# An antibody Fv against a biotin/lipoyl-binding carrier protein

The target was a biotin/lipoyl-binding carrier protein from Micrococcaceae: MAETIAADMGANVWKILVAPGDKVEEDDVFMILEAMKMEIPVTAEDSGTVLSIDVAEGDVVAPGQALIQFESE

The starting Fv, numbered sequentially along each chain, was: VH: EVQLVESGGGLVQPGGSLRLSCAASGFTLSDYWMHWVRQAPGKGLEWVARIYAEYGMTRYADSVKGRFTISADTSKNTAYLQMNSLRAEDTAVYYCARELDISGVPSIFFDYWGQGTLVTVSS VL: DIQMTQSPSSLSASVGDRVTITCRASQDISKYYGNSLAWYQQKPGKAPKLLIYWASTLQSGVPSRFSGSGSGTDFTLTISSLQPEDFATYYCQQGLESPFTFGQGTKVEIK

All structures and effects came from comparing predicted complexes, and none was measured.

## The heavy-chain CDR2 and its neighbouring loops

In trial 1, heavy-chain Tyr55Asn was predicted to be highly detrimental to binding. The tyrosine had hydrogen-bonded to target Trp14 and Glu39 while lying against Lys15, Leu17 and Ile32. The variant could not be placed reliably on the target, perhaps because asparagine lacked the ring's reach and nonpolar surface.

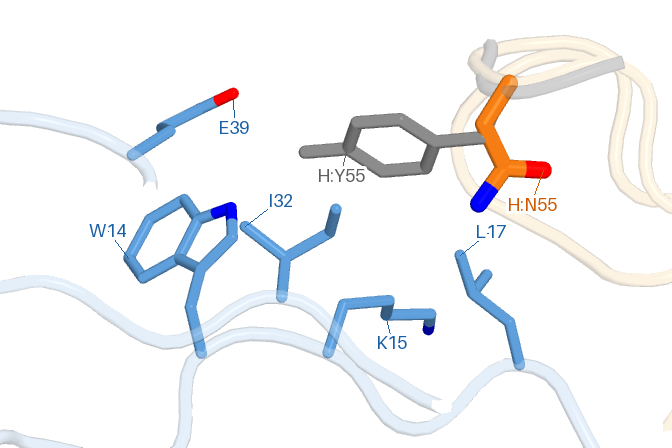
Heavy-chain Tyr55Asn is laid onto the earlier pose, with the old side chain gray, the new one orange and target Trp14, Lys15, Leu17, Ile32 and Glu39 blue. Only one of the repeated predictions is pictured each time, with dashes for its possible hydrogen bonds; the text goes by what most predictions agree on, which may be fewer bonds.

The expectation from trial 2 was that light-chain Glu97Tyr/Phe100Tyr greatly weakened binding. In CDR3, Glu97 had rested on target Pro20, and Phe100 on target Ala19. Extra bulk may have crowded this target loop, but no dependable complex emerged, and the two effects could not be separated.

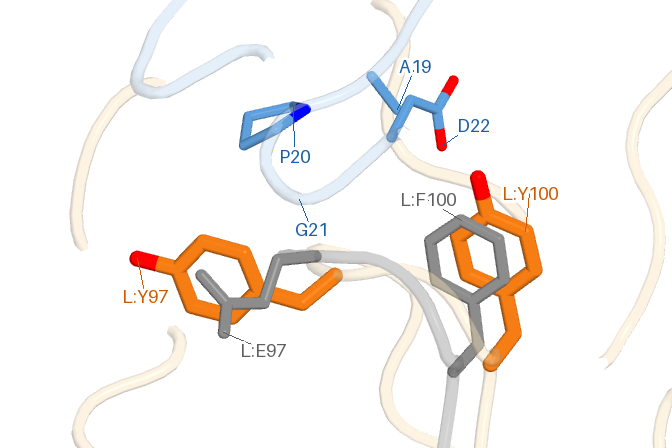
Light-chain Glu97Tyr/Phe100Tyr is shown with target Ala19, Pro20, Gly21 and Asp22.

Adding heavy-chain Asp111Glu in trial 3 was expected to make binding much weaker. This CDR3 aspartate had no consistent contact with the target, yet lengthening it left the binding mode uncertain. The contacts did not explain the result.

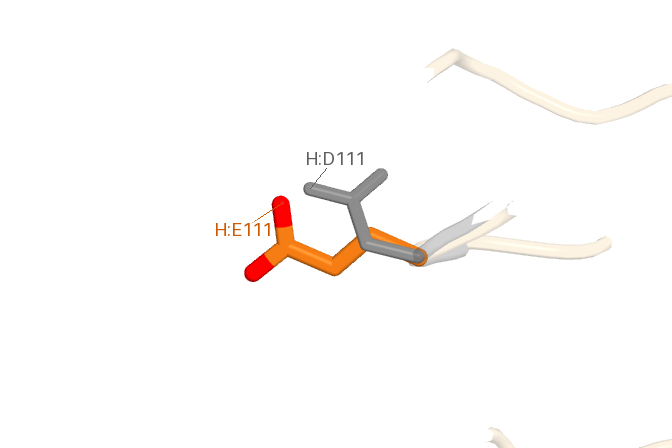
Heavy-chain Asp111Glu is laid onto the earlier pose, with no target residue close enough to draw.

In trial 4, heavy-chain Tyr52Glu/light-chain Glu97Met was predicted to harm binding severely. Tyr52 had lain against target Lys15 and Leu17, and Glu97 against target Pro20. Although glutamate can pair with lysine, it would probably have covered the leucine poorly. The variant had no trustworthy pose in which to check this.

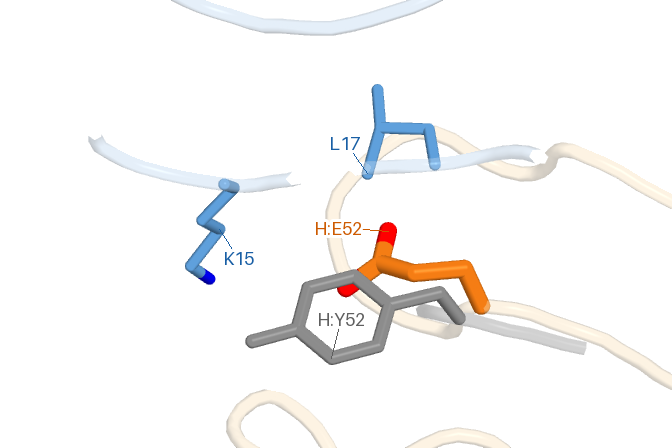
Heavy-chain Tyr52Glu is shown with target Lys15 and Leu17.

The prediction for trial 5 was that heavy-chain Gly104Tyr/light-chain Ser98Asn sharply weakened binding. Gly104 had only grazed target Ala56 and Glu57, whereas Ser98 had touched target Gly21 and shared a backbone hydrogen bond with Pro20. Either site may have lacked room for a larger residue, and the variant found no clear placement.

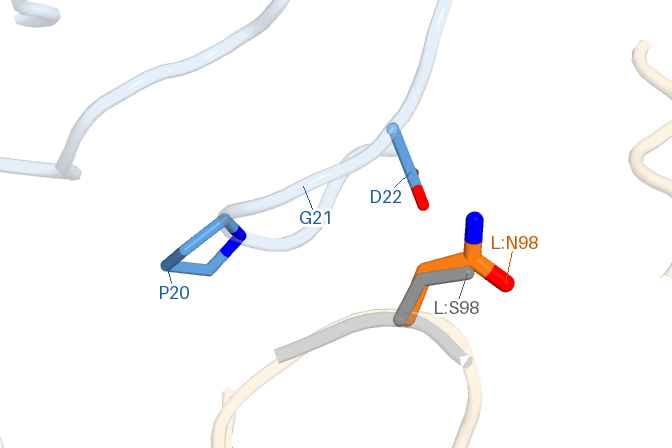
Light-chain Ser98Asn is shown with target Pro20, Gly21 and Asp22.

Introducing heavy-chain Thr58Ile in trial 6 was expected to make binding weaker. Thr58 sat between two contacting CDR2 residues but did not itself engage the target steadily. The complex became uncertain for reasons the contacts did not reveal.

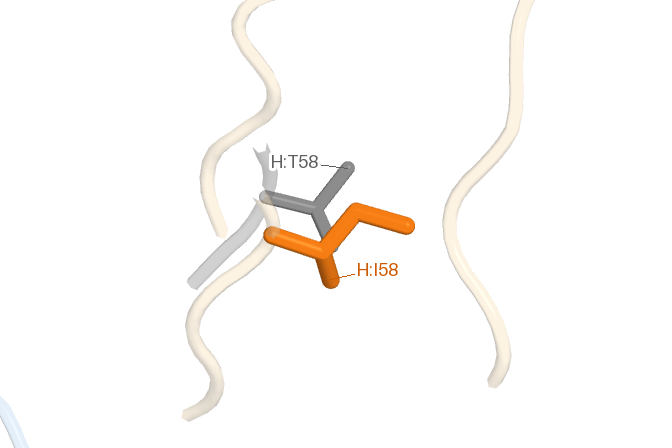
Heavy-chain Thr58Ile is shown with no target residue near enough to draw.

In trial 7, heavy-chain Tyr52Ile was predicted to be detrimental to binding. Isoleucine offered a nonpolar group where the ring had met target Lys15 and Leu17, but gave no reliable pose. This suggested that hydrophobicity alone was insufficient, and that the tyrosine's shape or hydroxyl mattered.

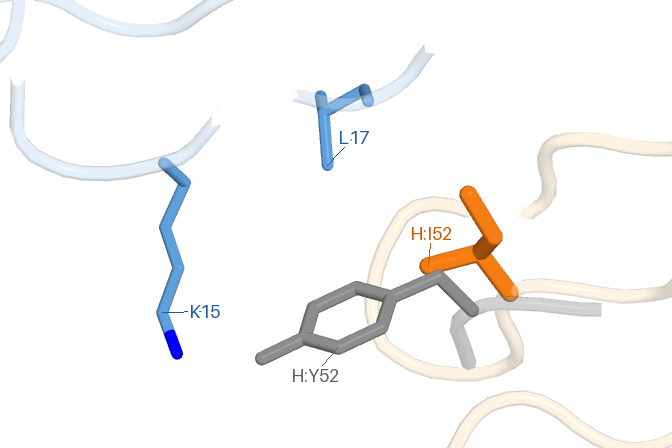
Heavy-chain Tyr52Ile is shown with target Lys15 and Leu17.

The expectation from trial 8 was that heavy-chain Tyr52Asp/Arg59Asn greatly weakened binding. Besides removing the ring, it removed the arginine that had formed salt bridges with target Asp22 and Asp28. A more negative CDR2 plausibly suited this acidic patch poorly, though the variant's placement was too doubtful to show new contacts.

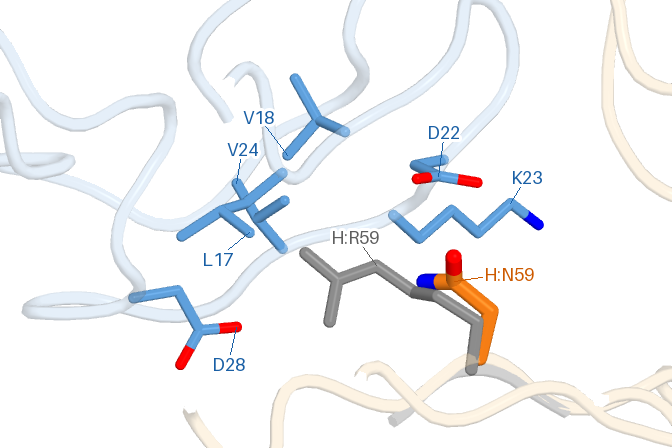
Heavy-chain Arg59Asn is laid onto the earlier pose near target Asp22, Lys23, Val24 and Asp28.

Adding heavy-chain Tyr55Gln in trial 9 was expected to make binding much weaker. Glutamine reached further than asparagine but likewise yielded no dependable complex. Both amides could form hydrogen bonds, so the likelier deficit was the aromatic surface that had covered target Lys15, Leu17 and Ile32.

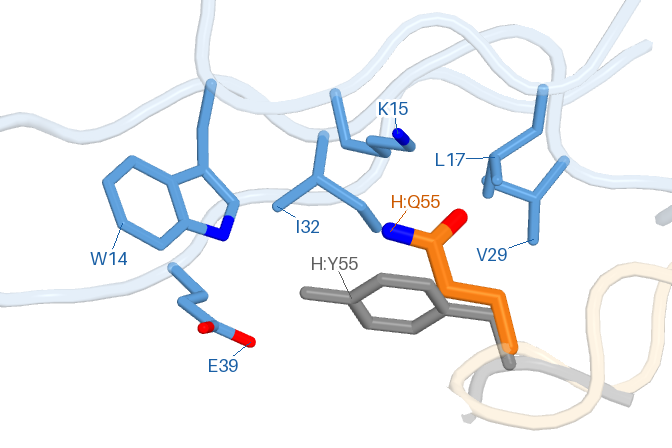
Heavy-chain Tyr55Gln is laid onto the earlier pose among target Trp14, Lys15, Leu17, Val29, Ile32 and Glu39.

## The heavy-chain CDR3 and the surrounding contacts

In trial 10, heavy-chain Tyr52Glu/Gly104Phe was predicted to be highly detrimental to binding. It took a ring away from target Lys15 and Leu17 and added one near target Ala56 and Glu57, leaving the pose unresolved. This fitted the other Tyr52 results without isolating either substitution.

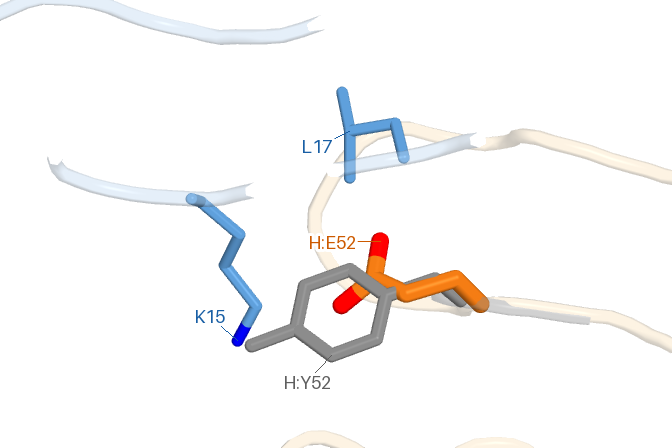
Heavy-chain Tyr52Glu is shown beside target Lys15 and Leu17.

The prediction for trial 11 was that heavy-chain Tyr55Gln/Pro106Ile severely weakened binding. Pro106 had rested against target Ile53, and the new residues could not be located with confidence. Because Tyr55Gln alone had already fared very badly, little could be learned about the isoleucine.

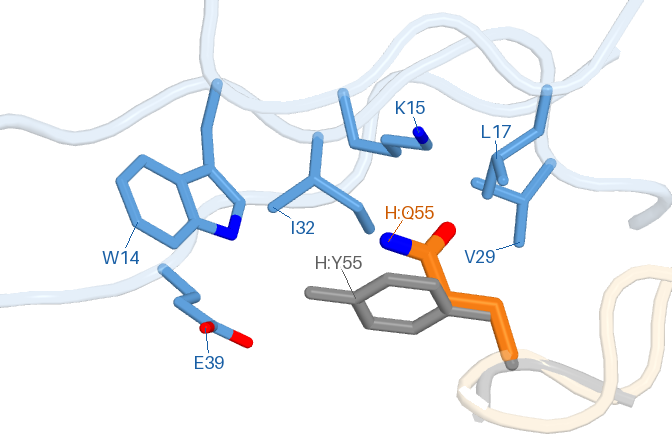
Heavy-chain Tyr55Gln is laid onto the earlier pose near target Trp14, Lys15, Leu17, Val29, Ile32 and Glu39.

Introducing heavy-chain Pro106Ala/light-chain Ser98Arg in trial 12 was expected to make binding far weaker. No convincing complex was obtained. Alanine may have loosened the loop over target Ile53, or arginine may have crowded target Pro20 and Gly21. The starting Fv remained the best design so far.

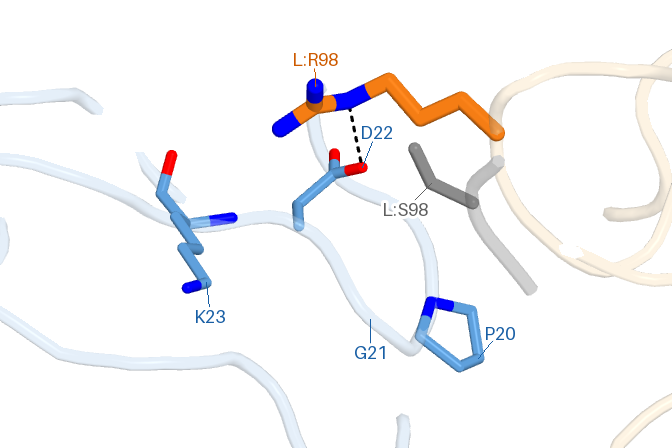
Light-chain Ser98Arg is shown with target Pro20, Gly21, Asp22 and Lys23.

In trial 13, heavy-chain Pro106Arg/light-chain Tyr32Gln was predicted to be beneficial for binding. Arginine kept the contact with target Ile53, lay against Ile16 and hydrogen-bonded to the backbone of Ile16, Leu17 and Val18. Its long, donor-rich side chain appeared well suited to exposed backbone carbonyls. In light-chain CDR1, Tyr32 had leaned on target Ser52, while glutamine only brushed Ile53 and Asp54.

Elsewhere, heavy-chain Trp33 gained a hydrogen bond to the target Leu17 backbone, and heavy-chain Tyr55 gained contact with target Val29 but lost its bond to Glu39. Neither substitution could be credited alone, and both were carried forward.

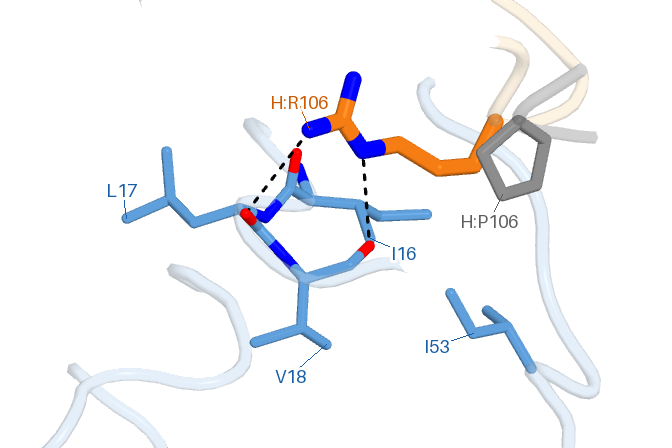
Heavy-chain Pro106Arg is shown with target Ile16, Leu17, Val18 and Ile53.

The expectation from trial 14 was that heavy-chain Gly104Phe/light-chain Tyr33Trp greatly weakened binding. In the best design so far, Gly104 shared a backbone hydrogen bond with target Glu57, and Tyr33 lay against target Ala56. Phenylalanine may have obstructed that close backbone approach, but the variant had no reliable pose, and both substitutions were dropped.

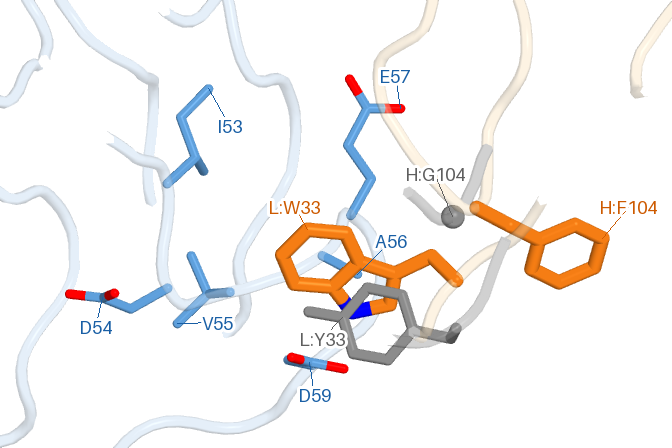
Heavy-chain Gly104Phe/light-chain Tyr33Trp is shown with target Ile53 through Glu57 and Asp59.

## Around the target loop from Leu17 to Asp22

Adding heavy-chain Ile108His in trial 15 was expected to make binding tighter. The CDR3 isoleucine had scarcely reached target Ala19, whereas histidine hydrogen-bonded to target Asp22, apparently supplying a useful polar partner for the carboxylate.

The pose also shifted. Heavy-chain Arg50 lost its salt bridge to that aspartate, and heavy-chain Trp33 and Tyr55 lost their packing against target Leu17. In exchange, heavy-chain Tyr52 met target Lys15, Tyr55 reached target Pro41, and Arg59 bonded to the target Lys23 backbone. The gain may therefore have reflected the whole rearrangement. His108 was carried forward.

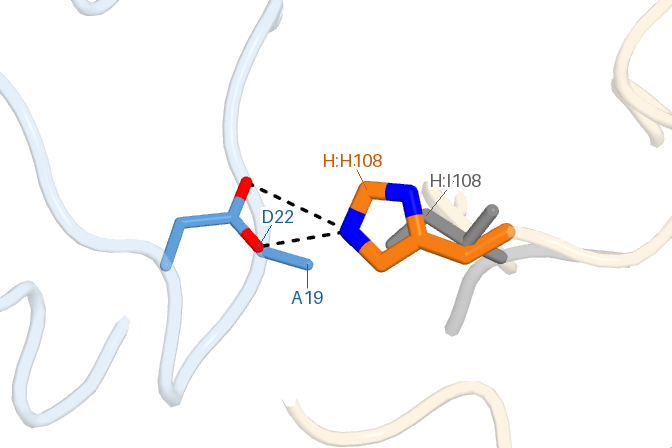
Heavy-chain Ile108His is shown with target Ala19 and Asp22, the old binder laid onto the new pose.

In trial 16, heavy-chain His108Asn was predicted to harm binding severely. Asparagine retained the hydrogen bond to target Asp22, so that bond alone did not account for histidine's advantage. Heavy-chain Tyr55 traded target Pro41 for Leu17, and heavy-chain Arg106 lost a salt bridge with target Glu57. The imidazole's shape perhaps helped seat the Fv, and histidine was kept.

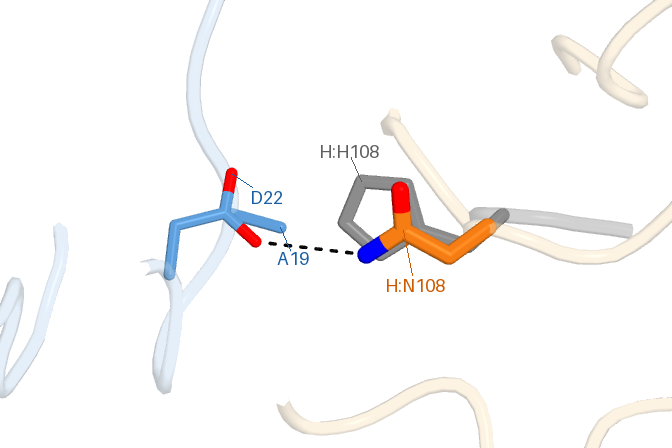
Heavy-chain His108Asn is shown with target Ala19 and Asp22.

The prediction for trial 17 was that heavy-chain Arg106Tyr/light-chain Tyr33Trp sharply weakened binding. Tyr106 kept the hydrogen bond to the target Ile16 backbone and bonded to Lys15, where arginine had faced a like charge. However, it lost contact with target Val18 and Ala19 and the salt bridge to Glu57. Light-chain Trp33 added target Ala19 and Ile53 to the existing Pro20 contact, while heavy-chain Tyr55 again left target Pro41. Losing arginine's reach was a plausible but unproven cause, and the pair was discarded.

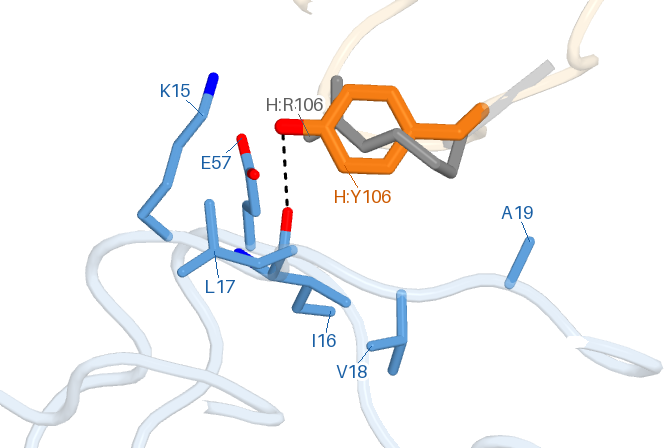
Heavy-chain Arg106Tyr is shown with target Lys15 through Ala19 and Glu57.

Introducing light-chain Tyr33Trp/Leu96Thr in trial 18 was expected to make binding tighter. Where tyrosine had covered only target Pro20, the larger indole spanned nonpolar Ala19, Pro20 and Ile53. Thr96, like the leucine before it, merely skimmed target Pro20, Gly21 and Asp22. Light-chain Lys31 gained contact with target Pro20, and the heavy-chain Gly104 backbone bonded to target Glu57. Heavy-chain Arg106 lost both its proximity to target Lys15 and its Glu57 salt bridge, suggesting that the bridge was dispensable.

Both substitutions were kept. The contacts pointed to tryptophan, but it was never tried alone, and it had fared badly with other partners.

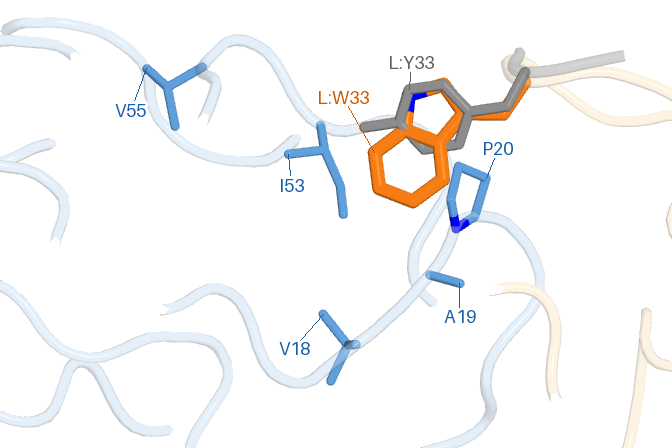
Light-chain Tyr33Trp is shown with target Val18, Ala19, Pro20, Ile53 and Val55.

## The interface as a whole

The best design overall combined heavy-chain Pro106Arg/Ile108His with light-chain Tyr32Gln/Tyr33Trp/Leu96Thr. Its interface was modelled with confidence, and it was predicted to bind far better than the starting Fv.

Its sequence was: VH: EVQLVESGGGLVQPGGSLRLSCAASGFTLSDYWMHWVRQAPGKGLEWVARIYAEYGMTRYADSVKGRFTISADTSKNTAYLQMNSLRAEDTAVYYCARELDISGVRSHFFDYWGQGTLVTVSS VL: DIQMTQSPSSLSASVGDRVTITCRASQDISKQWGNSLAWYQQKPGKAPKLLIYWASTLQSGVPSRFSGSGSGTDFTLTISSLQPEDFATYYCQQGTESPFTFGQGTKVEIK

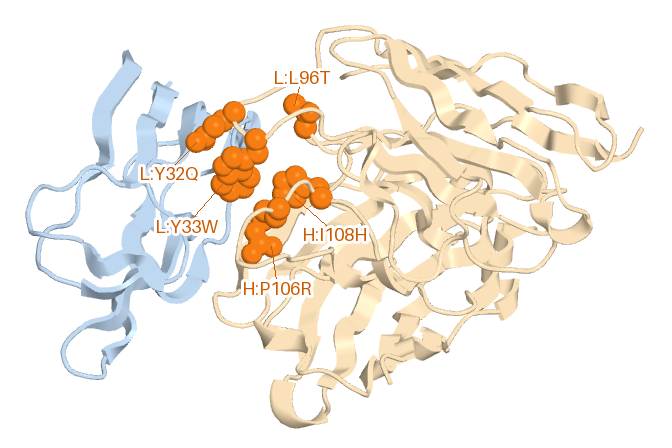
The final complex is shown with the target pale blue, the binder pale orange and the side chains that differ from the start as orange spheres.

The predictions favored tyrosines at heavy-chain 52 and 55, the first against target Lys15 and Leu17 and the second over Val29, Ile32 and Pro41. They also favored histidine at heavy-chain 108, facing target Asp22. On the less direct evidence of paired substitutions, they favored arginine at heavy-chain 106 along the target Ile16 backbone, arginine at heavy-chain 59 beside acidic target Glu25 and Asp28, and a broad aromatic at light-chain 33 over target Ala19, Pro20 and Ile53.

The changes to avoid were nonaromatic replacements for either tyrosine, asparagine at heavy-chain 108, and probably added bulk at heavy-chain Gly104 or light-chain Ser98, whose backbones had approached the target closely. Heavy-chain Thr58Ile and Asp111Glu were also disfavored, so a lack of steady target contact did not make a position safe to change.